Editing a minibinder against a DUF4129 domain-containing protein

The target is a DUF4129 domain-containing protein from a Chloroflexota bacterium.

Target sequence: MAASPIGSFPSQVGAAQLVWLIRAAAEGEISPQDFVKSFRDVHEVNEAAGRIRYDSREQARLVWDVLWELEYYSPDPSKEENPEDWNSLETVMKTVKRSAAKLAELQK

Starting minibinder: MEEVLDELFEVHMSLKEGSSSKFESFLAKYLGAEMRGLAKEVLEAYKNGEISESELLKIFAKVYLEVKRVLRQ

Computed backbone of the complex, before any changes:
């Protein structure tokens, strides 16, 4: 149904928590390492419970872009068998910041 | 490759809605018609809770890498 209002870390779970995490990481409120660890877990738990409802397809895609970058995240791509296949933390965070900016525009 | 990601996002959303048809079309388009069976198996496993959302994304990542190799020829 309708999404809940966002405050500090949202008390209601789902899409609002994912959006909050993207913004918080982009603004430096949580470290990139903490973001990577938390984001996947929050997404998995809420998706399994059927609690993720996006406000728009645009919001869904912006969150999906981050999930996608995380699938081939490596802390050190140069040590992987095929380094070109992996996303560095820097690459992930560029996507996080881009998504955060666009998500903020959607909420105006 | 941006078009491939647009298509894959739509594939993911359609699977969440319970349809394998976009995934079947995606696989047939890029990897060959014999791959349609994979889409149906993945949907059934996902629907039954046998694969998690994270495992689904890992499958997509592997598929994407194979599409990249095919398109890069």
């Amino acid at each position: 149904m309708a999404a809940s209002p966002i405050g500090s870390f949202p008390s209601q779970v789902g899409a609002a928590q994912l959006v909050w995490l993207i913004r918080a990481a982009a603004e430096g409120e949580i470290s990139p390492q903490d973001f990577v660890k938390s984001f996947r877990d929050v997404h998995e738990v809420n998706e399994a419970a059927g609690r993720i409802r996006y406000d728009s397809r645009e919001q869904a895609r912006l969150v999906w872009d981050v999930l996608w970058e995380l699938e081939y995240y490596s802390p050190d791509p140069s040590k992987e068998e095929n380094p070109e296949d992996w996303n560095s933390l820097e690459t992930v965070m560029k996507t996080v910041k881009r998504s955060a900016a666009k998500l903020a525009e959607l909420q105006k | 490759m941006e078009e491939v990601l647009d298509e894959l996002f739509e594939v993911h959303m359609s699977l969440k809605e319970g349809s394998s048809s976009k995934f079947e079309s995606f696989l047939a388009k890029y990897l060959g018609a014999e791959m349609r069976g994979l889409a149906k198996e993945v949907l059934e496993a996902y629907k039954n809770g046998e694969i998690s959302e994270s495992e689904l994304l890992k499958i997509f990542a592997k598929v994407y890498l194979e599409v990249k190799r095919v398109l890069r020829q």

Every structure and every effect on binding described here is a computer prediction, not a measurement.

1. Problem: In the starting binder, Glu10 forms a salt bridge with target Arg57, and Met13 rests against the same arginine. What do Glu10Trp and Met13Glu do? Solution: Predicted affinity falls, so the edits are dropped. Trp10 lies against Arg57 but cannot pair with its charge, Glu13 finds no lasting partner, and binder Lys16 loses its salt bridge to target Glu47. The lost charge pairs are a likely cost.

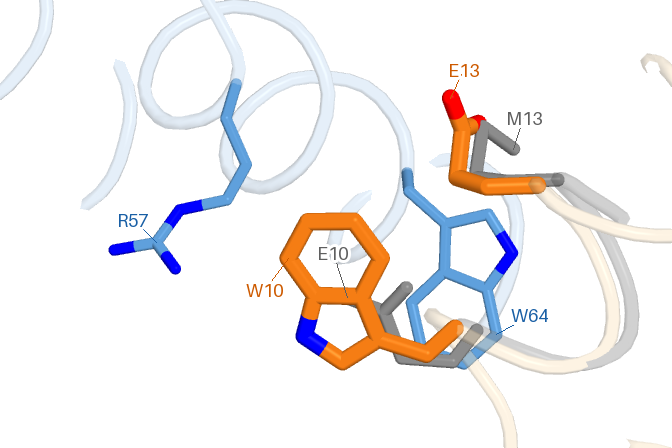
Glu10Trp and Met13Glu near target Arg57 and Trp64, with old side chains in gray, new ones in orange and target residues in blue. Throughout, dashed lines are the polar contacts of just the one model drawn; only those that persist from model to model count as bonds in the text.

2. Problem: Binder Ser52, in a loop, grazes target Glu44, while binder Leu57, in helix 4, leans on target Glu71. How does a variant with Ser52Lys and Leu57Asn fare? Solution: It underperforms the starting design in silico. Lys52 makes no steady contact, and although Asn57 still meets Glu71, binder His12 loses its hydrogen bond to target Trp64. Asparagine is more polar than leucine and less suited to a helix, which may contribute.

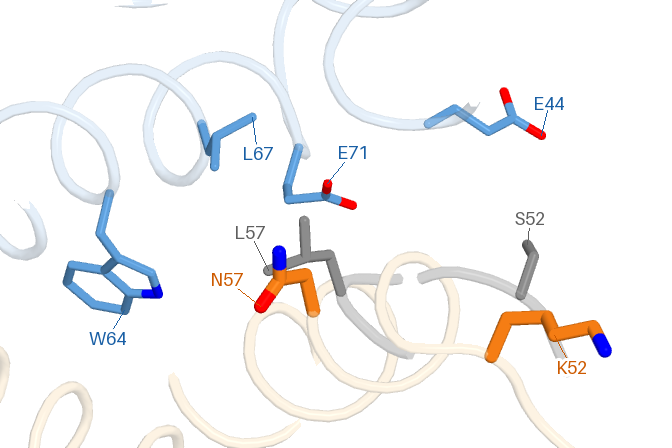
Leu57Asn and Ser52Lys with target Glu44, Trp64, Leu67 and Glu71.

3. Problem: Binder Glu53 touches target His43 and the like-charged Glu47, and makes a backbone hydrogen bond to target Glu44. Binder Phe60 sits against target Trp68. What follows from Glu53Asn and Phe60Tyr? Solution: The pair is predicted to be damaging. Asn53 keeps only the Glu47 contact, Tyr60 stays on Trp68, and binder His12 again loses its hydrogen bond. These losses may outweigh any relief of charge repulsion.

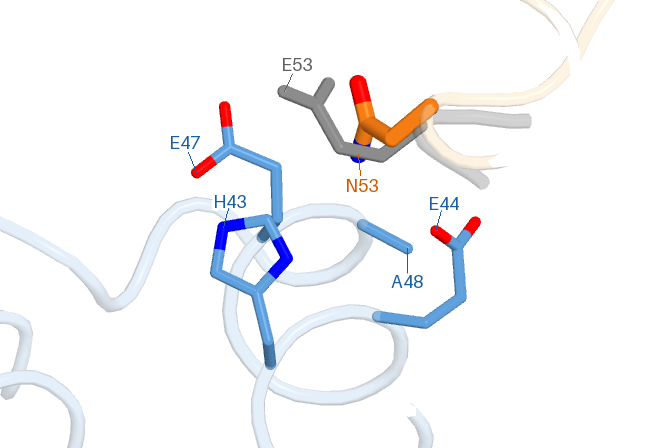
Glu53Asn beside target His43, Glu44 and Glu47.

4. Problem: Binder His12 lies against target Trp64 and hydrogen-bonds to it, while binder Met13 contacts target Arg57. What happens with His12Trp and Met13Val? Solution: The edits are predicted to destabilize the complex. Both new side chains keep their neighbors, but the hydrogen bond is gone and binder Phe9 parts from Arg57. Tryptophan lacks histidine's acceptor nitrogen, and its extra bulk may be a poor substitute.

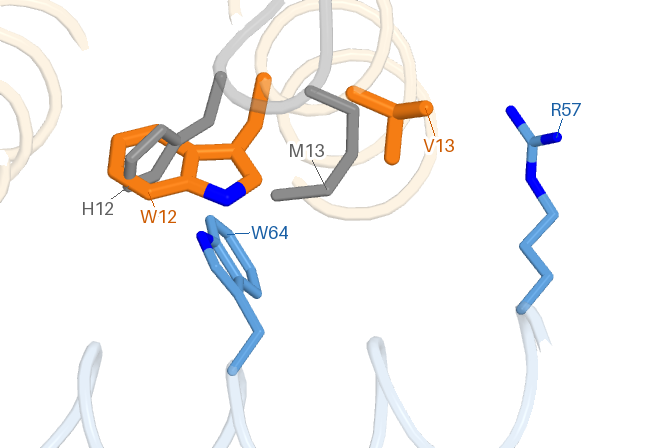
His12Trp and Met13Val with target Arg57 and Trp64.

5. Problem: Binder Glu2 has no steady target contact, and binder Lys58 sits near another positive charge, target Arg40. What is the effect of Glu2Gln and Lys58His? Solution: Predicted affinity rises, and this variant becomes the best design so far. His58 hydrogen-bonds to target Glu71, which binder Ala61 now touches too, and Gln2 brushes target Arg61. Trading a repulsion for a hydrogen bond is a plausible reason, though neither edit is tested alone.

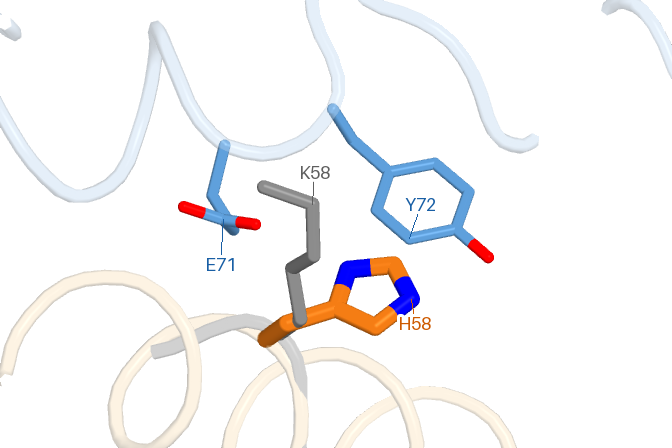
Lys58His with target Glu71 and Tyr72.

6. Problem: In the best design so far, Leu8 nestles against target Trp64 and Trp68, and Met13 against target Arg57. How do Leu8Thr and Met13Ile compare? Solution: They are predicted to be severely damaging. Thr8 still reaches the tryptophans, but Ile13 hardly meets Arg57, and binder His12 and His58 lose their hydrogen bonds. New contacts, including a salt bridge from binder Arg69 to target Asp85, do not compensate. Both replacements branch close to the backbone, which may unsettle helix 1.

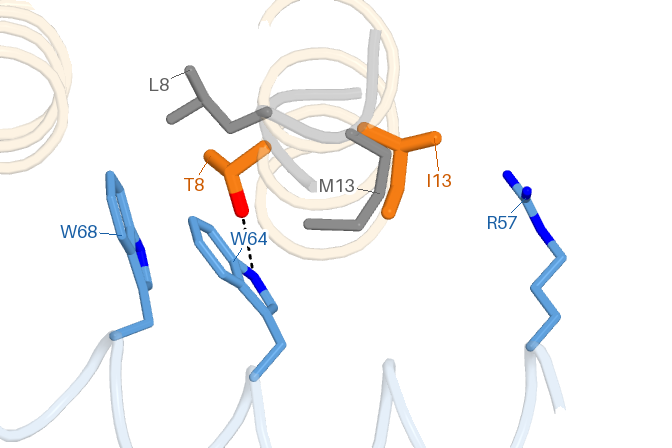
Leu8Thr and Met13Ile near target Arg57, Trp64 and Trp68.

7. Problem: Binder Phe9 sits among target Arg57, Ala60, Arg61 and Trp64, and binder Tyr64 rests on target Trp68. What comes of Phe9Met and Tyr64Phe? Solution: Predicted affinity falls sharply. The binder can no longer be placed reliably, so new contacts cannot be read. Flexible methionine may fill the site less well than a flat ring, although the missing tyrosine hydroxyl could also matter.

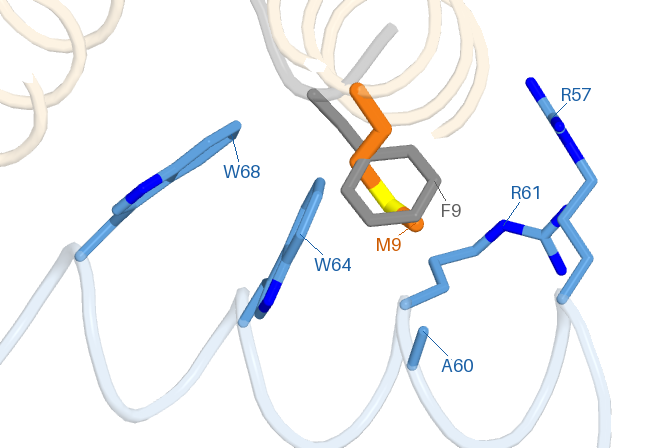
Phe9Met with target Arg57, Ala60, Arg61 and Trp64.

8. Problem: Binder Gln2 only skims target Arg61, which also lines the site around binder Phe9. What if the edits are Gln2Leu and Phe9Arg? Solution: The variant underperforms by a wide margin in silico, and its position on the target is uncertain. Arg9 would bring a positive charge between target Arg57 and Arg61, so repulsion probably adds to the loss of the ring.

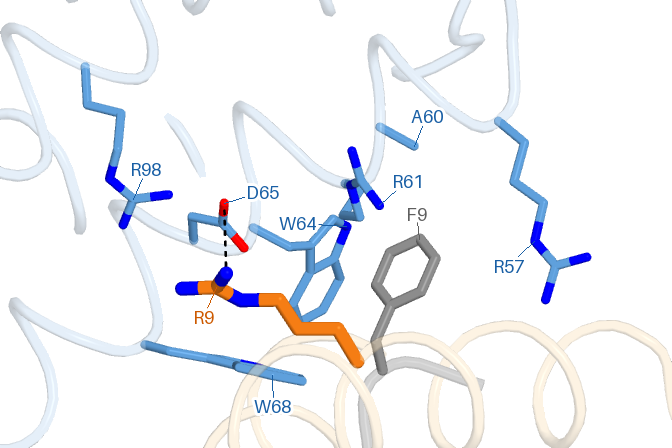
Phe9Arg with target residues including Arg57, Arg61, Trp64 and Asp65.

9. Problem: Binder Leu57 contacts target Glu71, and binder Tyr64 contacts target Trp68. Where do Leu57Gln and Tyr64Glu lead? Solution: They are predicted to destabilize the complex greatly. Gln57 hydrogen-bonds to the backbone of target Leu67, while Glu64 stays against Trp68 and hydrogen-bonds to it and to target Tyr72. Polar groups must shed water to enter an interface, and these bonds may not repay that cost.

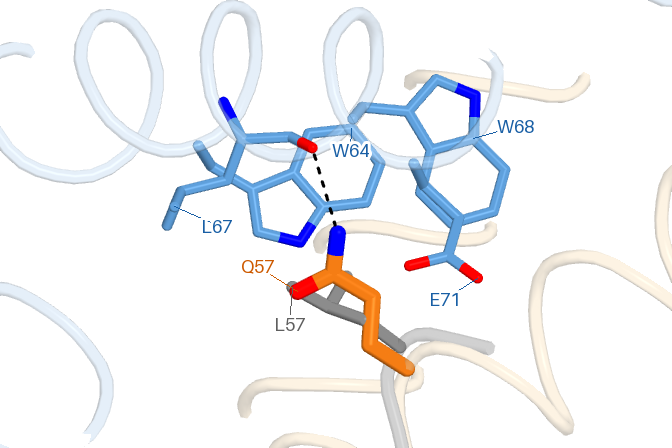
Leu57Gln with target Trp64, Leu67, Trp68 and Glu71.

10. Problem: Binder Glu17 makes glancing contact with target Arg57, and binder Leu57 still leans on target Glu71. How do Glu17Gln and Leu57His perform? Solution: There is a large fall in predicted affinity. Gln17 has no steady partner, whereas His57 touches target Leu67, Trp68 and Glu71 and hydrogen-bonds to the last. The contacts do not explain the result, though burying a polar ring may be costly.

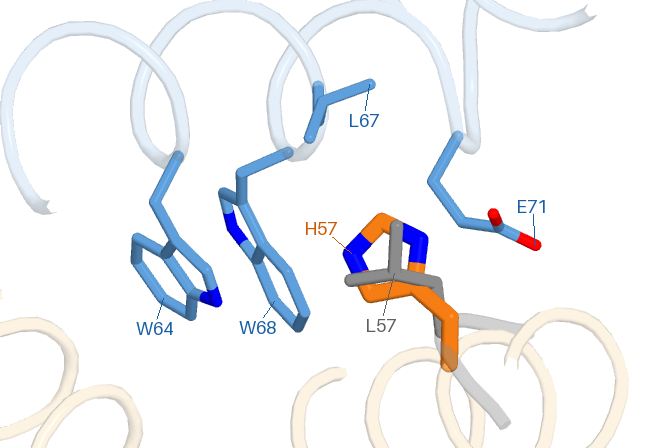
Leu57His with target Trp64, Leu67, Trp68 and Glu71.

11. Problem: Binder Glu10 pairs with target Arg57, and binder Ser54 hydrogen-bonds to target Glu44. What do Glu10Arg and Ser54Asp bring? Solution: The combination is predicted to be highly damaging, and no dependable arrangement of the complex emerges. Each edit would set a charge beside a like one, Arg10 by Arg57 and Asp54 by Glu44, so either could be responsible.

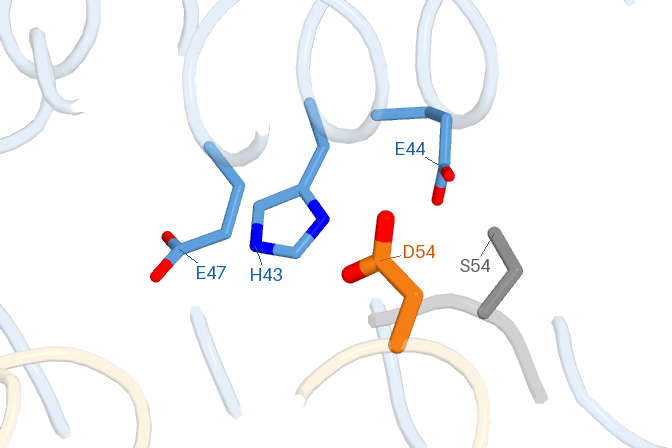
Ser54Asp near target His43, Glu44 and Glu47, with the variant laid onto the earlier design's pose.

12. Problem: Binder Phe60 lies against target Trp68, while binder Arg72 has no lasting contact. What results from Phe60Leu and Arg72Ser? Solution: The variant outperforms the best design so far in silico, and both edits are carried forward. Leu60 keeps the Trp68 contact, Ser72 stays free of the target, and binder Leu57 now also reaches target Leu67 and Trp68. The smaller leucine at position 60 may let helix 4 settle more snugly.

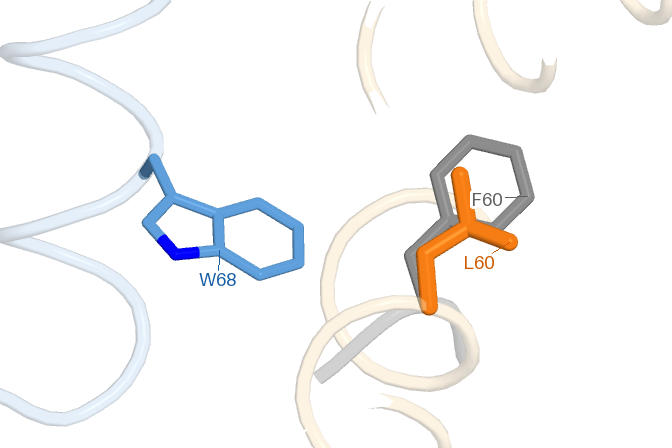
Phe60Leu beside target Trp68.

13. Problem: Binder Phe9 is surrounded by target Arg57, Ala60, Arg61 and Trp64, and binder Lys68 just reaches target Glu84. How does the design respond to Phe9Tyr and Lys68Ala? Solution: Its predicted affinity falls steeply. Tyr9 keeps Arg61 and Trp64 but loses Arg57 and Ala60, and Ala68 has no steady contact. Binder Leu5 takes over from Leu8 against target Trp64. The site may lack room for a hydroxyl, though removing the lysine could contribute.

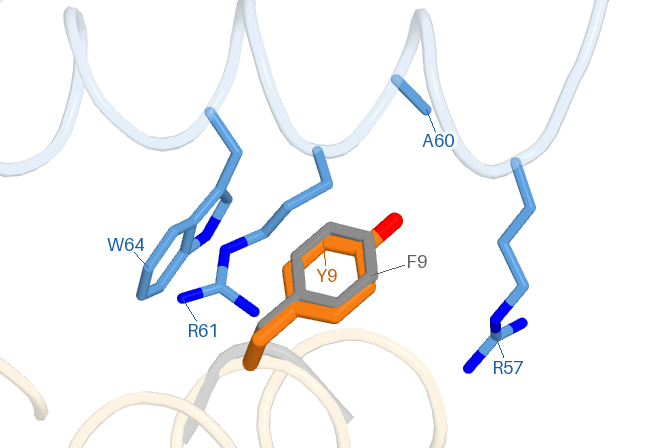
Phe9Tyr with target Arg57, Ala60, Arg61 and Trp64.

14. Problem: Binder Leu57 now spans target Leu67, Trp68 and Glu71, and binder Ala61 meets target Glu71 and Tyr72. What about Leu57Glu with Ala61Pro? Solution: This is predicted to destabilize the complex strongly. Pro61 touches target Trp68, Glu71 and Tyr72, with a backbone hydrogen bond to the last, but Glu57 loses the leucine's contacts and binder His12 loses its hydrogen bond. Glu71 probably repels the new glutamate, and proline may distort helix 4.

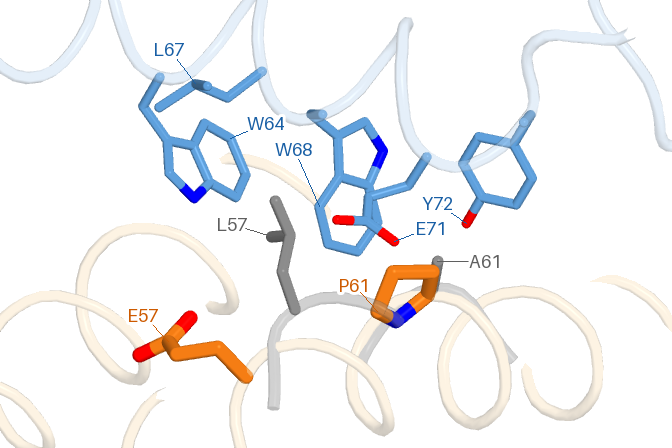
Ala61Pro and Leu57Glu near target Leu67, Trp68, Glu71 and Tyr72.

15. Problem: Binder Glu53 lies against the like-charged target Glu47, and binder Lys62 against target Tyr72. What is the outcome of Glu53Ala and Lys62Ser? Solution: The edits are predicted to be tolerated, with about the same affinity, and are not kept. Ala53 still touches Glu47, and Ser62 hydrogen-bonds to Tyr72. Neither long side chain seems essential, unless a gain and a loss cancel.

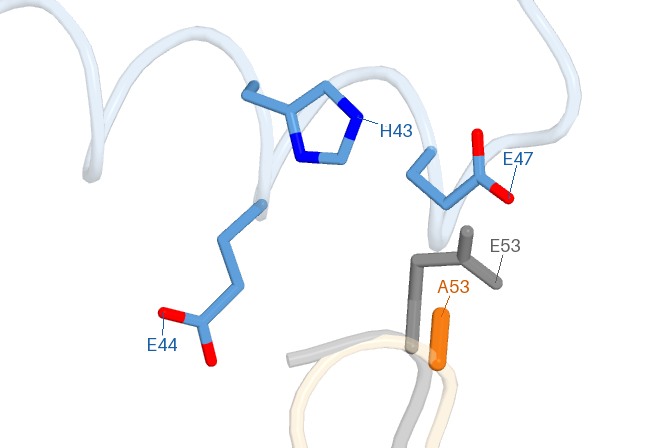
Glu53Ala beside target His43, Glu44 and Glu47.

16. Problem: Binder Leu8 touches target Trp64 and Trp68, while binder Ser52 has no steady partner. How do Leu8Phe and Ser52Thr turn out? Solution: In silico, the variant underperforms badly. Phe8 meets the same tryptophans and Thr52 remains unengaged, so the contacts offer no explanation. A rigid ring may simply fit this space less well than leucine.

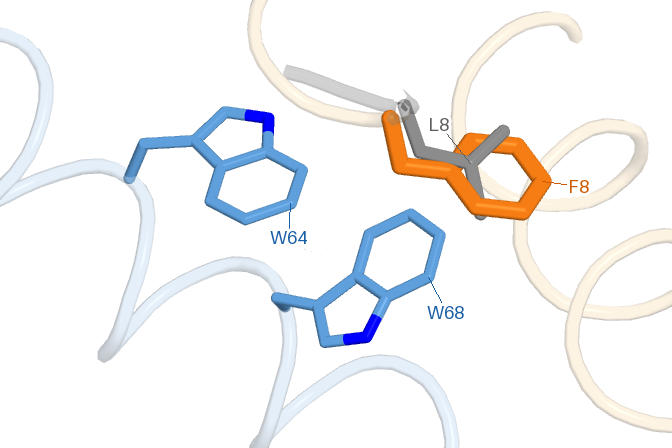
Leu8Phe with target Trp64 and Trp68.

17. Problem: Binder Leu5 rests on target Trp68, and binder Val70 makes no lasting contact. What do Leu5Ile and Val70Lys do? Solution: They are predicted to be advantageous, giving a new best design so far. Ile5 lies against target Trp64 instead, binder Leu8 gives up that tryptophan, and Lys70 does not engage the target. The contacts leave the cause unclear, but a better fit at position 5 or a more polar binder surface could help.

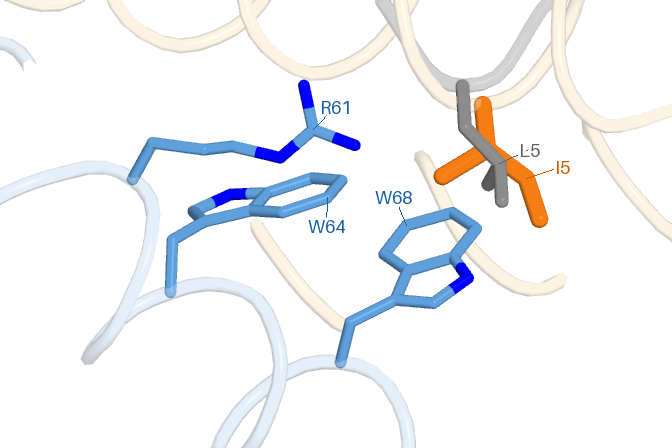
Leu5Ile with target Arg61, Trp64 and Trp68.

18. Problem: Binder Met13 lies along target Arg57, while binder His58 hydrogen-bonds to target Glu71 and touches target Tyr72. What follows from Met13Asp and His58Val? Solution: Predicted affinity falls a long way, and the binder's placement becomes unreliable. Valine cannot make histidine's hydrogen bond, and aspartate, despite a charge that suits arginine, may be too short and polar to replace methionine.

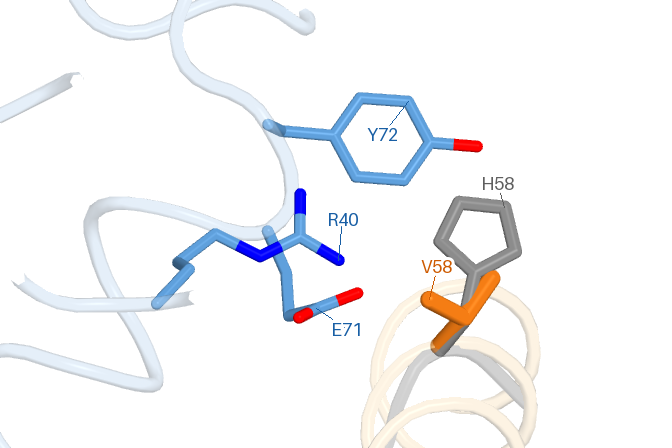
His58Val near target Arg40, Glu71 and Tyr72, with the variant laid onto the earlier design's pose.

The best design overall is variant 17, which carries Glu2Gln, Leu5Ile, Lys58His, Phe60Leu, Val70Lys and Arg72Ser. It far outperforms the starting design in silico, and its interface is predicted with confidence.

Final sequence: MQEVIDELFEVHMSLKEGSSSKFESFLAKYLGAEMRGLAKEVLEAYKNGEISESELLHILAKVYLEVKRKLSQ

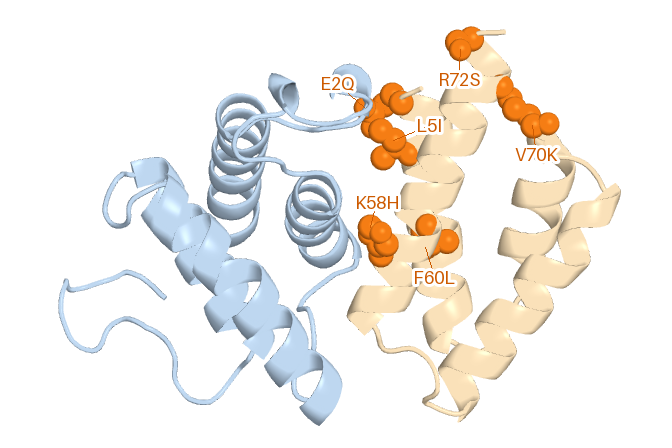
The final complex, with the target in pale blue, the binder in pale orange and side chains that differ from the start as orange spheres.

The predictions favor a binder that covers target Trp64, Trp68 and Tyr72 with largely nonpolar side chains: Ile5 and Leu8 from helix 1, and Leu57, Leu60, Ala61, Tyr64 and Leu65 from helix 4. They also favor phenylalanine at binder position 9, among target Arg57, Ala60, Arg61 and Trp64, and methionine at position 13 against Arg57. Around this core, binder His12 and His58 hydrogen-bond to target Trp64 and Glu71, while binder Asp6, Glu10 and Lys16 form salt bridges with target Arg61, Arg57 and Glu47, respectively.

Because the edits come in pairs, lessons about single positions remain inferences. The most consistent are to keep binder Phe9 and Met13 and to avoid polar side chains at binder position 57, even ones that add hydrogen bonds. The predictions also argue against threonine or phenylalanine in place of binder Leu8, proline within helix 4, and new charges that face like charges on the target.